# Editing a minibinder against the nitrate- and nitrite-responsive positive regulator

A lone arginine stands out on a mostly helical patch of the target, the nitrate- and nitrite-responsive positive regulator of Enterobacteriaceae. The binder is a three-helix miniprotein of 64 residues. All structures and outcomes here are computed, and none has been measured experimentally.

Target sequence: MMTNMESRPGATQWFHYARQLENTQLRQLAQSGKLVSRISHLVHMLQCERGASNIWLCSAGQLYGPEIRASRALVDEEHARLQSLLQEMRPMANSALCHRIAGAVWCLEQLPQLREAVSGRHSDAPQAMDQYSRTLRHLLSIVPQLNDNIDHPHIAGGDGRAVQLYAG

Starting binder: MDLKKFKKNFRAFLATDLGEQEIETFRRGLKRGLKYYDDPEKRKIAEAFLKLLEKAMAERAAAA

Computed backbone of the complex, before any changes:
Amino acid sequence: MMTNMESRPGATQWFHYARQLENTQLRQLAQSGKLVSRISHLVHMLQCERGASNIWLCSAGQLYGPEIRASRALVDEEHARLQSLLQEMRPMANSALCHRIAGAVWCLEQLPQLREAVSGRHSDAPQAMDQYSRTLRHLLSIVPQLNDNIDHPHIAGGDGRAVQLYAG
Amino acid sequence: MDLKKFKKNFRAFLATDLGEQEIETFRRGLKRGLKYYDDPEKRKIAEAFLKLLEKAMAERAAAA
């Protein structure tokens, strides 16, 4: 109610605040772009692993043994890069984004068991395909949530009336 | 070898929701394998899978 009389901002300070908010928004946009890129790369590598796994299963282990190993290594590299980026972004994430990330991470944590079932041919091809496809859908679901977070940055006041960045 | 079963299983896989880039990646991989597979049985399976891929690509193109 009573305002603190200390430090009344002048015009120069209000220009400084505007610059700080613009820099924060630019950093958030840059981080979101990095996350979309990492998700896209991981999705691509997982699609390669899915395909190699299905050819292996459909050929009763006759084809694609080396290709499974190569695609798994590429997935693991992109997965590690995604994990590092997610750690950096954690302070900027909101609850909705964290829920989407948790779903994707849960699916990725099941990958070792899926891979064992594929290598040993204990899983049939449709079952393995479905599990890979669920993982891909969870990863891709993060992208729309990132757009929503850009549209509702940490601007004071707004539940739904904030300016929409992606609408422009 | 049970080529008939391998073809049936692979045909079922190709009927799933695969992207065009995925299918092209499989085509390139099988073609590369045919340059290096010495085993006649592996070559026969790979050739059969390539034919199924090309058919699936044609069917998807016609449906678009």

Each trial edits the working design, the best binder so far.

## Helices 2 and 3

Trial 1. If you try E22Q in helix 2, what outcome do you anticipate?

Result: Essentially no change in predicted binding, so E22 stays. The glutamate forms a salt bridge with the target's R50 and rests against its Q47, whereas glutamine only grazes both. Elsewhere, binder L18 gains contact with target R50, and binder F49 loses contact with target I55. The negative charge appears dispensable.

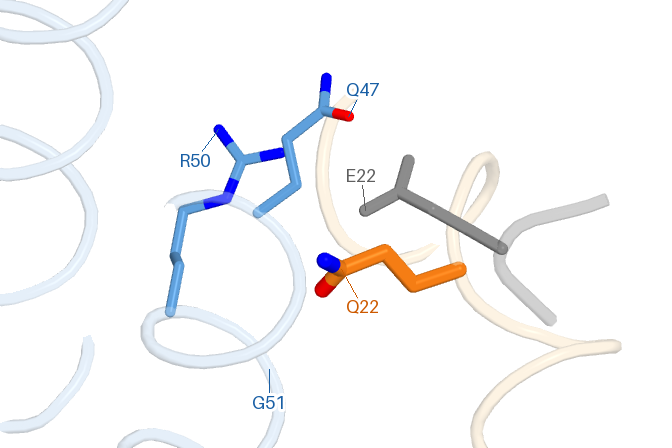
E22Q beside target Q47, R50 and G51, with the old binder laid onto the new pose, the old side chain gray, the new one orange and target residues blue. Here and below, any dashes link polar atoms that lie close in one sampled model; a bond that most other predictions lack is treated as absent in the text.

Trial 2. What does E47K, in helix 3, do to binding?

Result: It leaves predicted binding about the same and is not kept. Neither side chain makes lasting contact with the target, which may explain why reversing the charge is tolerated.

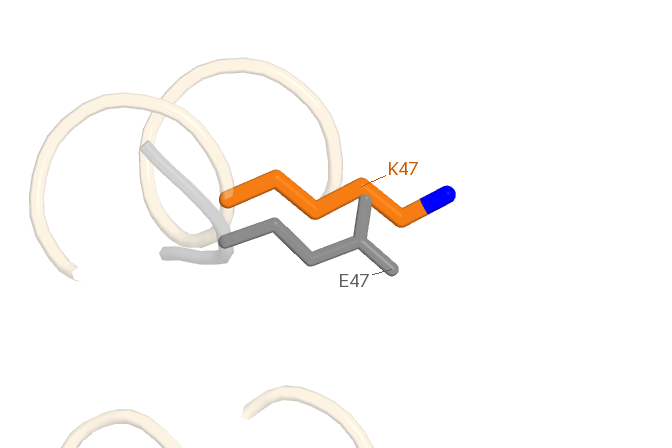
E47K, with no target residue close enough to draw.

Trial 3. Should you worry about what E22D does to binding?

Result: Yes, binding is predicted to worsen, so E22 stays. Aspartate keeps the salt bridge to target R50 but, being one carbon shorter, no longer lies against target Q47. Since glutamine is tolerated, length seems to matter more than charge.

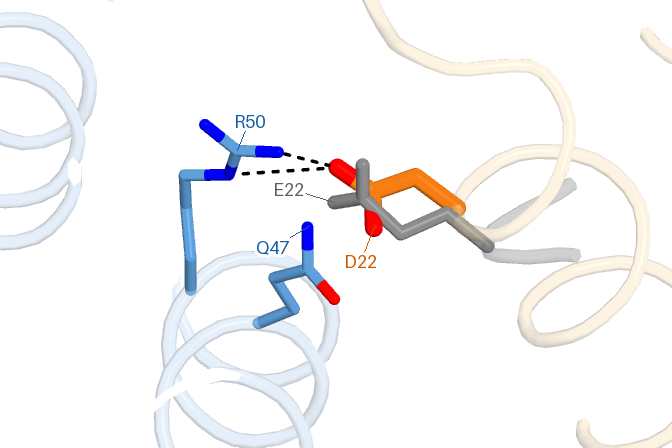
E22D beside target Q47 and R50.

Trial 4. What do you expect from F49V in helix 3?

Result: A large decline in predicted binding, and the edit is dropped. F49 covers the target's I55, C58 and S59, and with valine the binder cannot be placed reliably. A small, branched side chain probably cannot span this largely nonpolar patch.

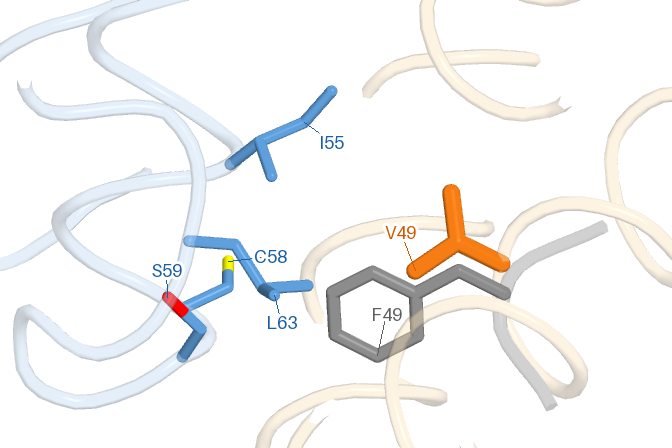
F49V beside target I55, C58, S59 and L63.

Trial 5. How does E22G affect binding?

Result: It severely impairs predicted binding and is discarded. Glycine removes the side chain that reaches the target's Q47 and R50, and no dependable pose emerges. Its flexible backbone may also destabilize helix 2.

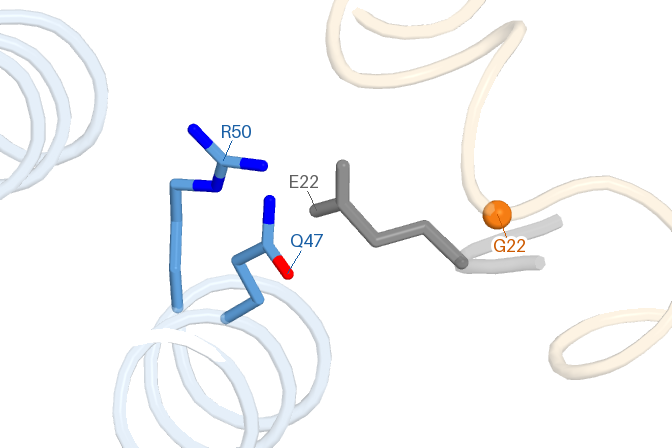
E22G beside target Q47 and R50.

## Across the helical face and its loops

Trial 6. Is F13L+F26I+I45S, one edit in each helix, any cause for concern?

Result: Yes, predicted binding is far worse, and none is kept. Before the edits, F13 meets target G51, N54 and M129, F26 covers target G51 and I55, and I45 touches target S59, Q62 and L63. Shrinking all three leaves the pose uncertain, plausibly through lost hydrophobic packing, but no single edit can be blamed.

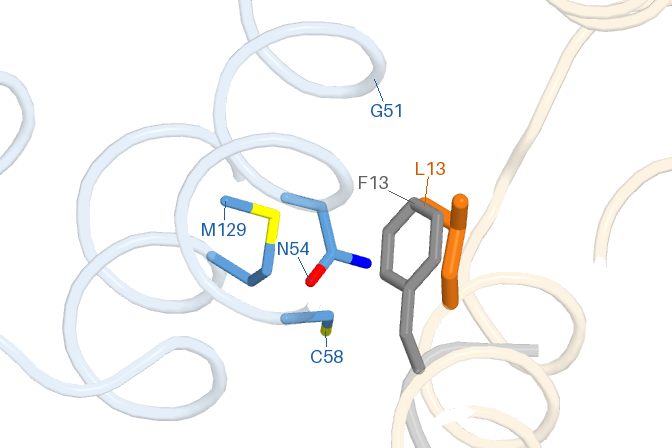
F13L beside target G51, N54, C58 and M129.

Trial 7. If you try T25N in helix 2, what do you anticipate?

Result: An improvement in predicted binding, and T25N joins the working design. Threonine has no stable target contact, and asparagine only brushes the target's H44. So faint a contact does not clearly explain the gain.

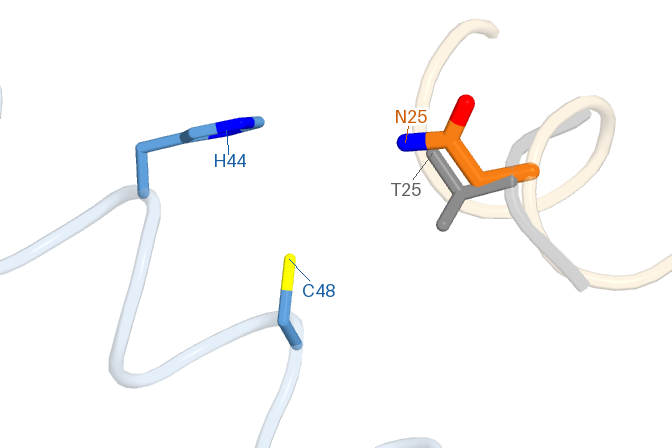
T25N beside target H44 and C48.

Trial 8. What does L30I+Y37F+F49L do to binding?

Result: It greatly weakens predicted binding and is dropped. In the working design, L30 in helix 2 skims target L63 and Y64, loop residue Y37 leans on target L63, and F49 covers target I55 and C58. The variant has no reliable pose. Losing the ring at position 49 is a plausible cause, given F49V, but the other edits may contribute.

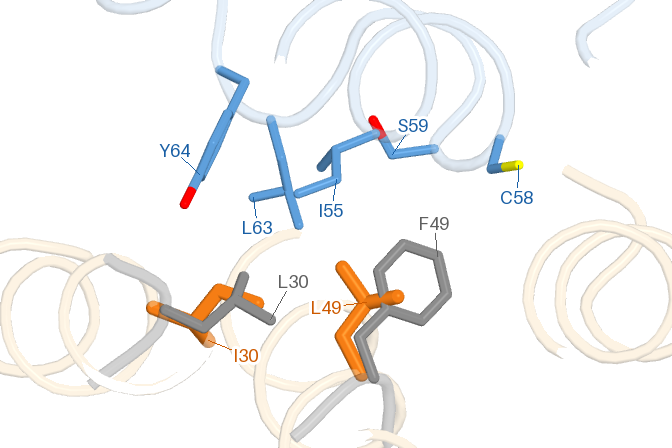
F49L and L30I beside target I55, C58, S59, L63 and Y64.

Trial 9. Should D17Y, in the loop after helix 1, worry you?

Result: Yes, binding is predicted to worsen sharply, so D17 stays. Neither residue touches the target consistently, so contacts do not explain the loss. Aspartate may help shape the loop.

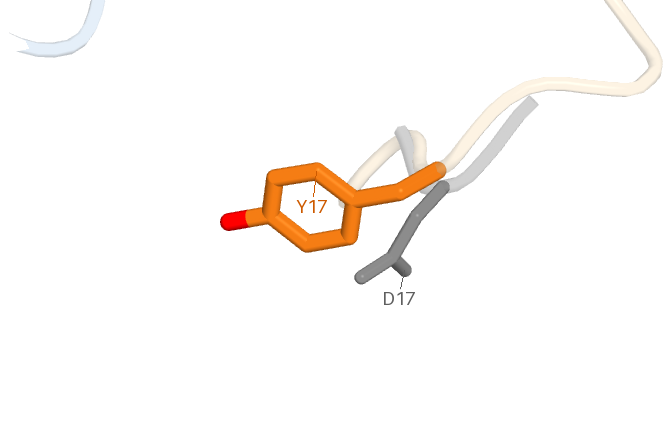
D17Y, with the old binder laid onto the new pose and no target residue near enough to draw.

Trial 10. What outcome do you expect from L18M+K42R+F49Y?

Result: A steep decline in predicted binding, and none is carried forward. Beforehand, loop residue L18 grazes target R50, K42 in helix 3 lies against target L63, and F49 meets target I55 and C58. Afterward, the binder's placement is uncertain. Tyrosine's hydroxyl could be costly to bury on that nonpolar surface, though this trial does not isolate it.

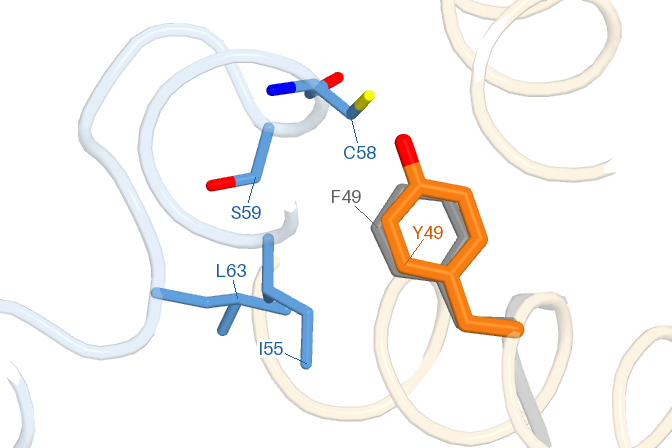
F49Y beside target I55, C58, S59 and L63.

Trial 11. How does F49I alone affect binding?

Result: It strongly impairs predicted binding, so F49 stays. Replacing the ring that covers target I55 and C58 leaves no trustworthy pose. Isoleucine, like valine, is hydrophobic, which suggests that the patch also needs phenylalanine's reach or flat shape.

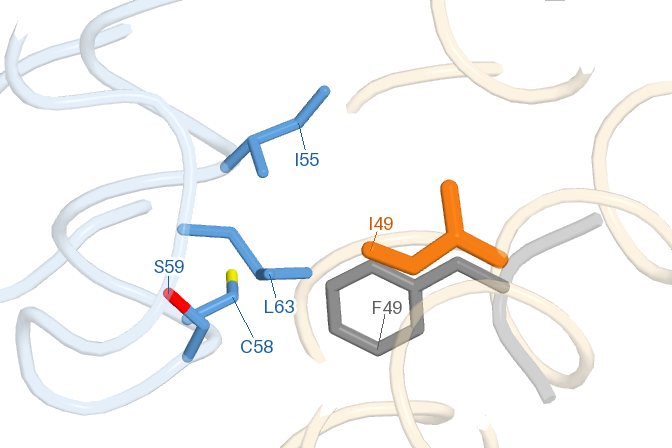
F49I beside target I55, C58, S59 and L63.

## Helix 1 and the following loop

Trial 12. Is F13T, in helix 1, any cause for concern?

Result: No, it is predicted to enhance binding and enters the working design. Phenylalanine rests against the target's N54 and M129. Threonine gives up M129 but stays against N54 and hydrogen-bonds to it. Binder F6 also gains contact with target Q62, while binder E22 loses its packing against target Q47. Giving the target's asparagine a polar partner probably outweighs the lost bulk.

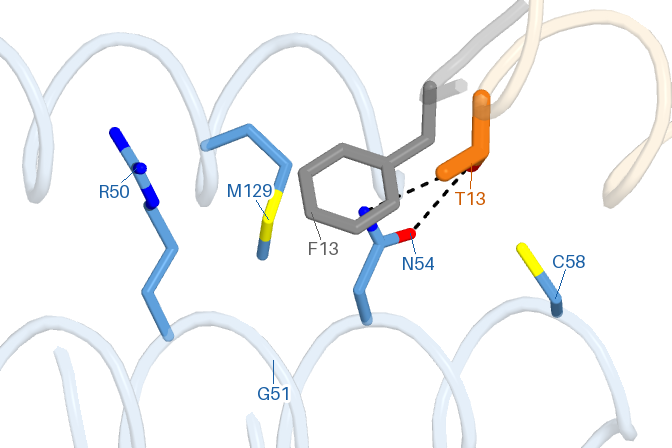
F13T beside target R50, G51, N54, C58 and M129.

Trial 13. If you try T16N in the loop, what do you anticipate?

Result: A large drop in predicted binding, so T16 stays. Neither side chain holds a contact with the target, leaving the cause unclear. As with D17Y, an effect on loop shape is possible.

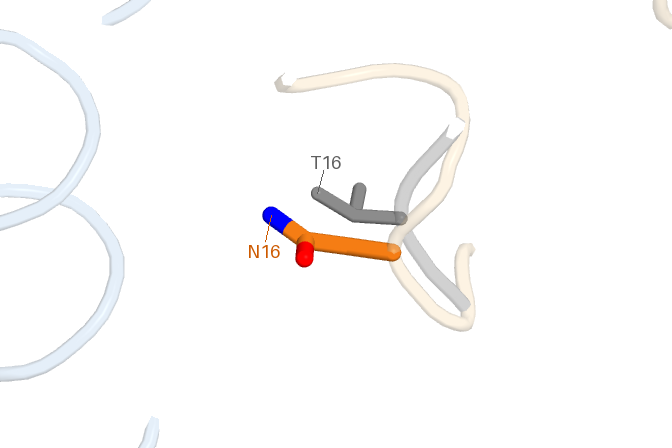
T16N, with no target residue close enough to draw.

Trial 14. What does A12Q, in helix 1, do to binding?

Result: It leaves predicted binding essentially unchanged and is not adopted. Neither alanine nor the longer glutamine engages the target steadily, so the position seems to have room to spare.

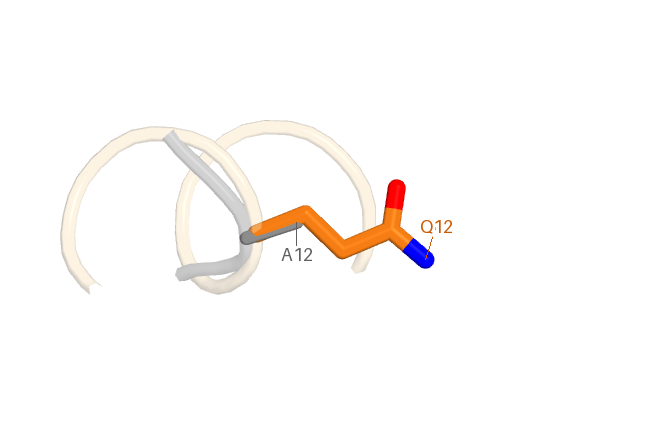
A12Q, with no target residue near enough to show.

## Helices 1 and 2

Trial 15. Should you worry about T13Y+E22Q+Y36R?

Result: Yes, predicted binding is much worse, and the set is discarded. Y13 lies against target N54 and M129 but lacks threonine's hydrogen bond. Q22 replaces the salt bridge to target R50 with a hydrogen bond. In helix 2, R36 just reaches target E67, where Y36 has no regular contact. Since E22Q alone is neutral in trial 1, suspicion falls on the lost bond to N54, although Y36R cannot be excluded.

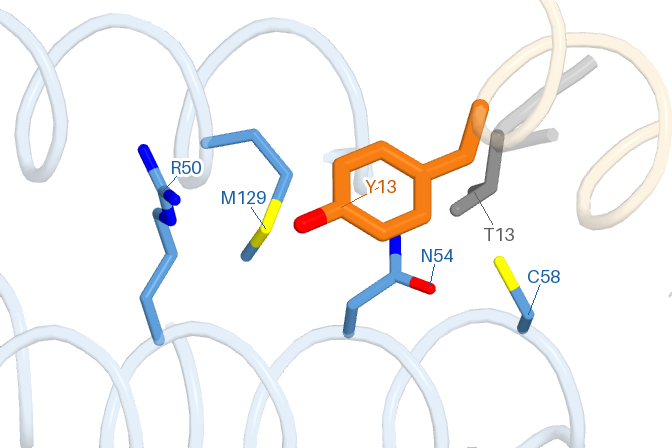
T13Y beside target R50, N54, C58 and M129.

Trial 16. What outcome do you expect from K4E+Q21F+E22Q?

Result: A large improvement in predicted binding, and all three edits join the working design. In helix 2, Q21 only brushes the target's H44, whereas F21 spreads across its H44, Q47 and C48. Q22 again trades the salt bridge to target R50 for a hydrogen bond. Position 4, in helix 1, has no lasting target contact either way. Surface buried by the new ring is the likeliest explanation, but Q21F is not tested alone.

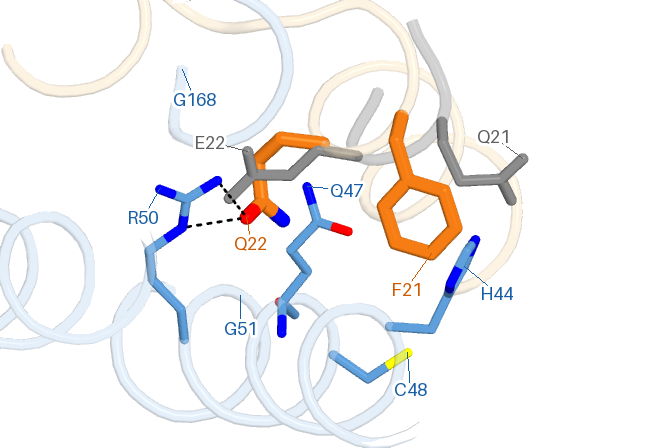
Q21F and E22Q beside target H44, Q47, C48, R50, G51 and G168.

Trial 17. How does N25L affect binding?

Result: Predicted binding is about the same, so N25 stays. Asparagine now rests on target C48. Leucine touches both Q47 and C48 of the target, but binder F21 loses its own contact with C48. The neighbors may simply be trading the same surface.

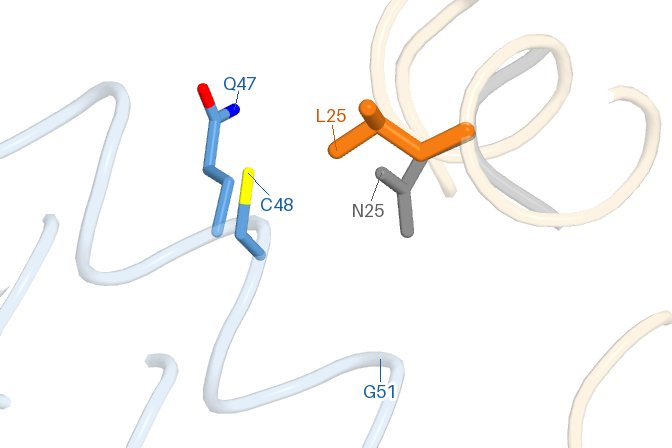
N25L beside target Q47, C48 and G51.

Trial 18. Should F10Q, in helix 1, concern you?

Result: Yes, binding is predicted to worsen greatly, so F10 stays. Its ring sits against the target's I55 and C58, and with glutamine no convincing pose is found. A polar amide is probably a poor cover for these nonpolar side chains.

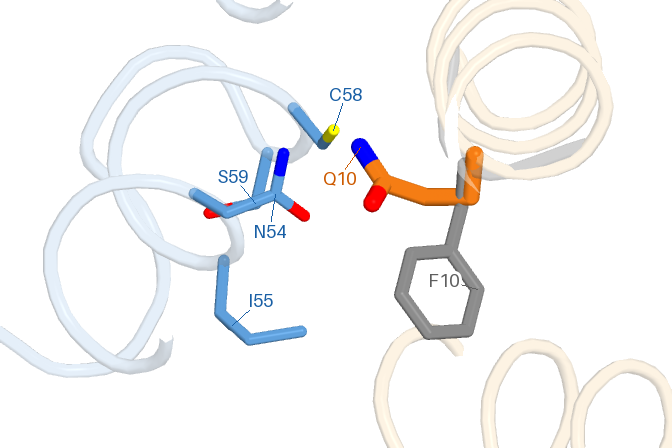
F10Q beside target N54, I55, C58 and S59, with the variant laid onto the earlier design's pose.

## The whole interface

The best design overall carries K4E+F13T+Q21F+E22Q+T25N. It is predicted to bind far better than the starting binder, and its interface is modelled with confidence.

Final binder: MDLEKFKKNFRATLATDLGEFQIENFRRGLKRGLKYYDDPEKRKIAEAFLKLLEKAMAERAAAA

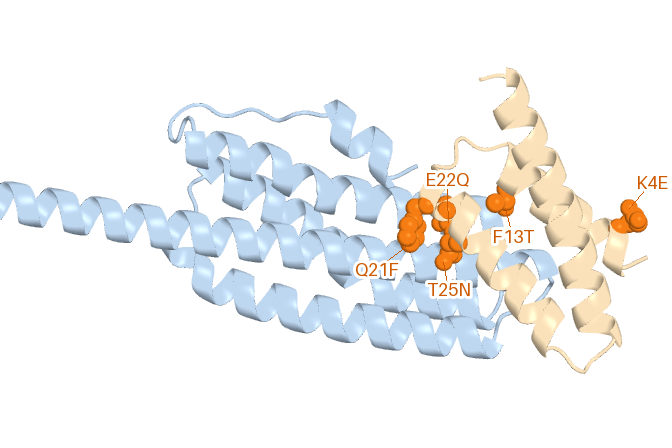
The final complex, with the target pale blue, the binder pale orange and side chains that differ from the start as orange spheres.

The predictions favor phenylalanine at binder positions 10 and 49, over the target's I55 and C58. Binder F6 and F26 extend this nonpolar cover, while Y37, K42 and I45 gather around target L63, although none of these five is tested alone. Hydrogen bonds also link binder N9 to the backbone of target C58, the backbone of binder G19 to that of target G168, and the backbone of binder G29 and L30 to target Y64.

Facing the target's polar residues, the predictions favor a small hydrogen-bonding threonine at position 13 for N54, and a long polar side chain, glutamate or glutamine, at 22 for R50. Phenylalanine at 21 appears to suit the target's H44, Q47 and C48, with the caveat that it arrives alongside other edits. At 25, asparagine does better than threonine, and leucine does about as well as asparagine.

The predictions argue against shortening residue 22, replacing F49 with a branched aliphatic residue or putting a polar amide at position 10. They also favor leaving the binder's T16 and D17 alone, since the edits tried in these loop positions are costly even without steady contact with the target.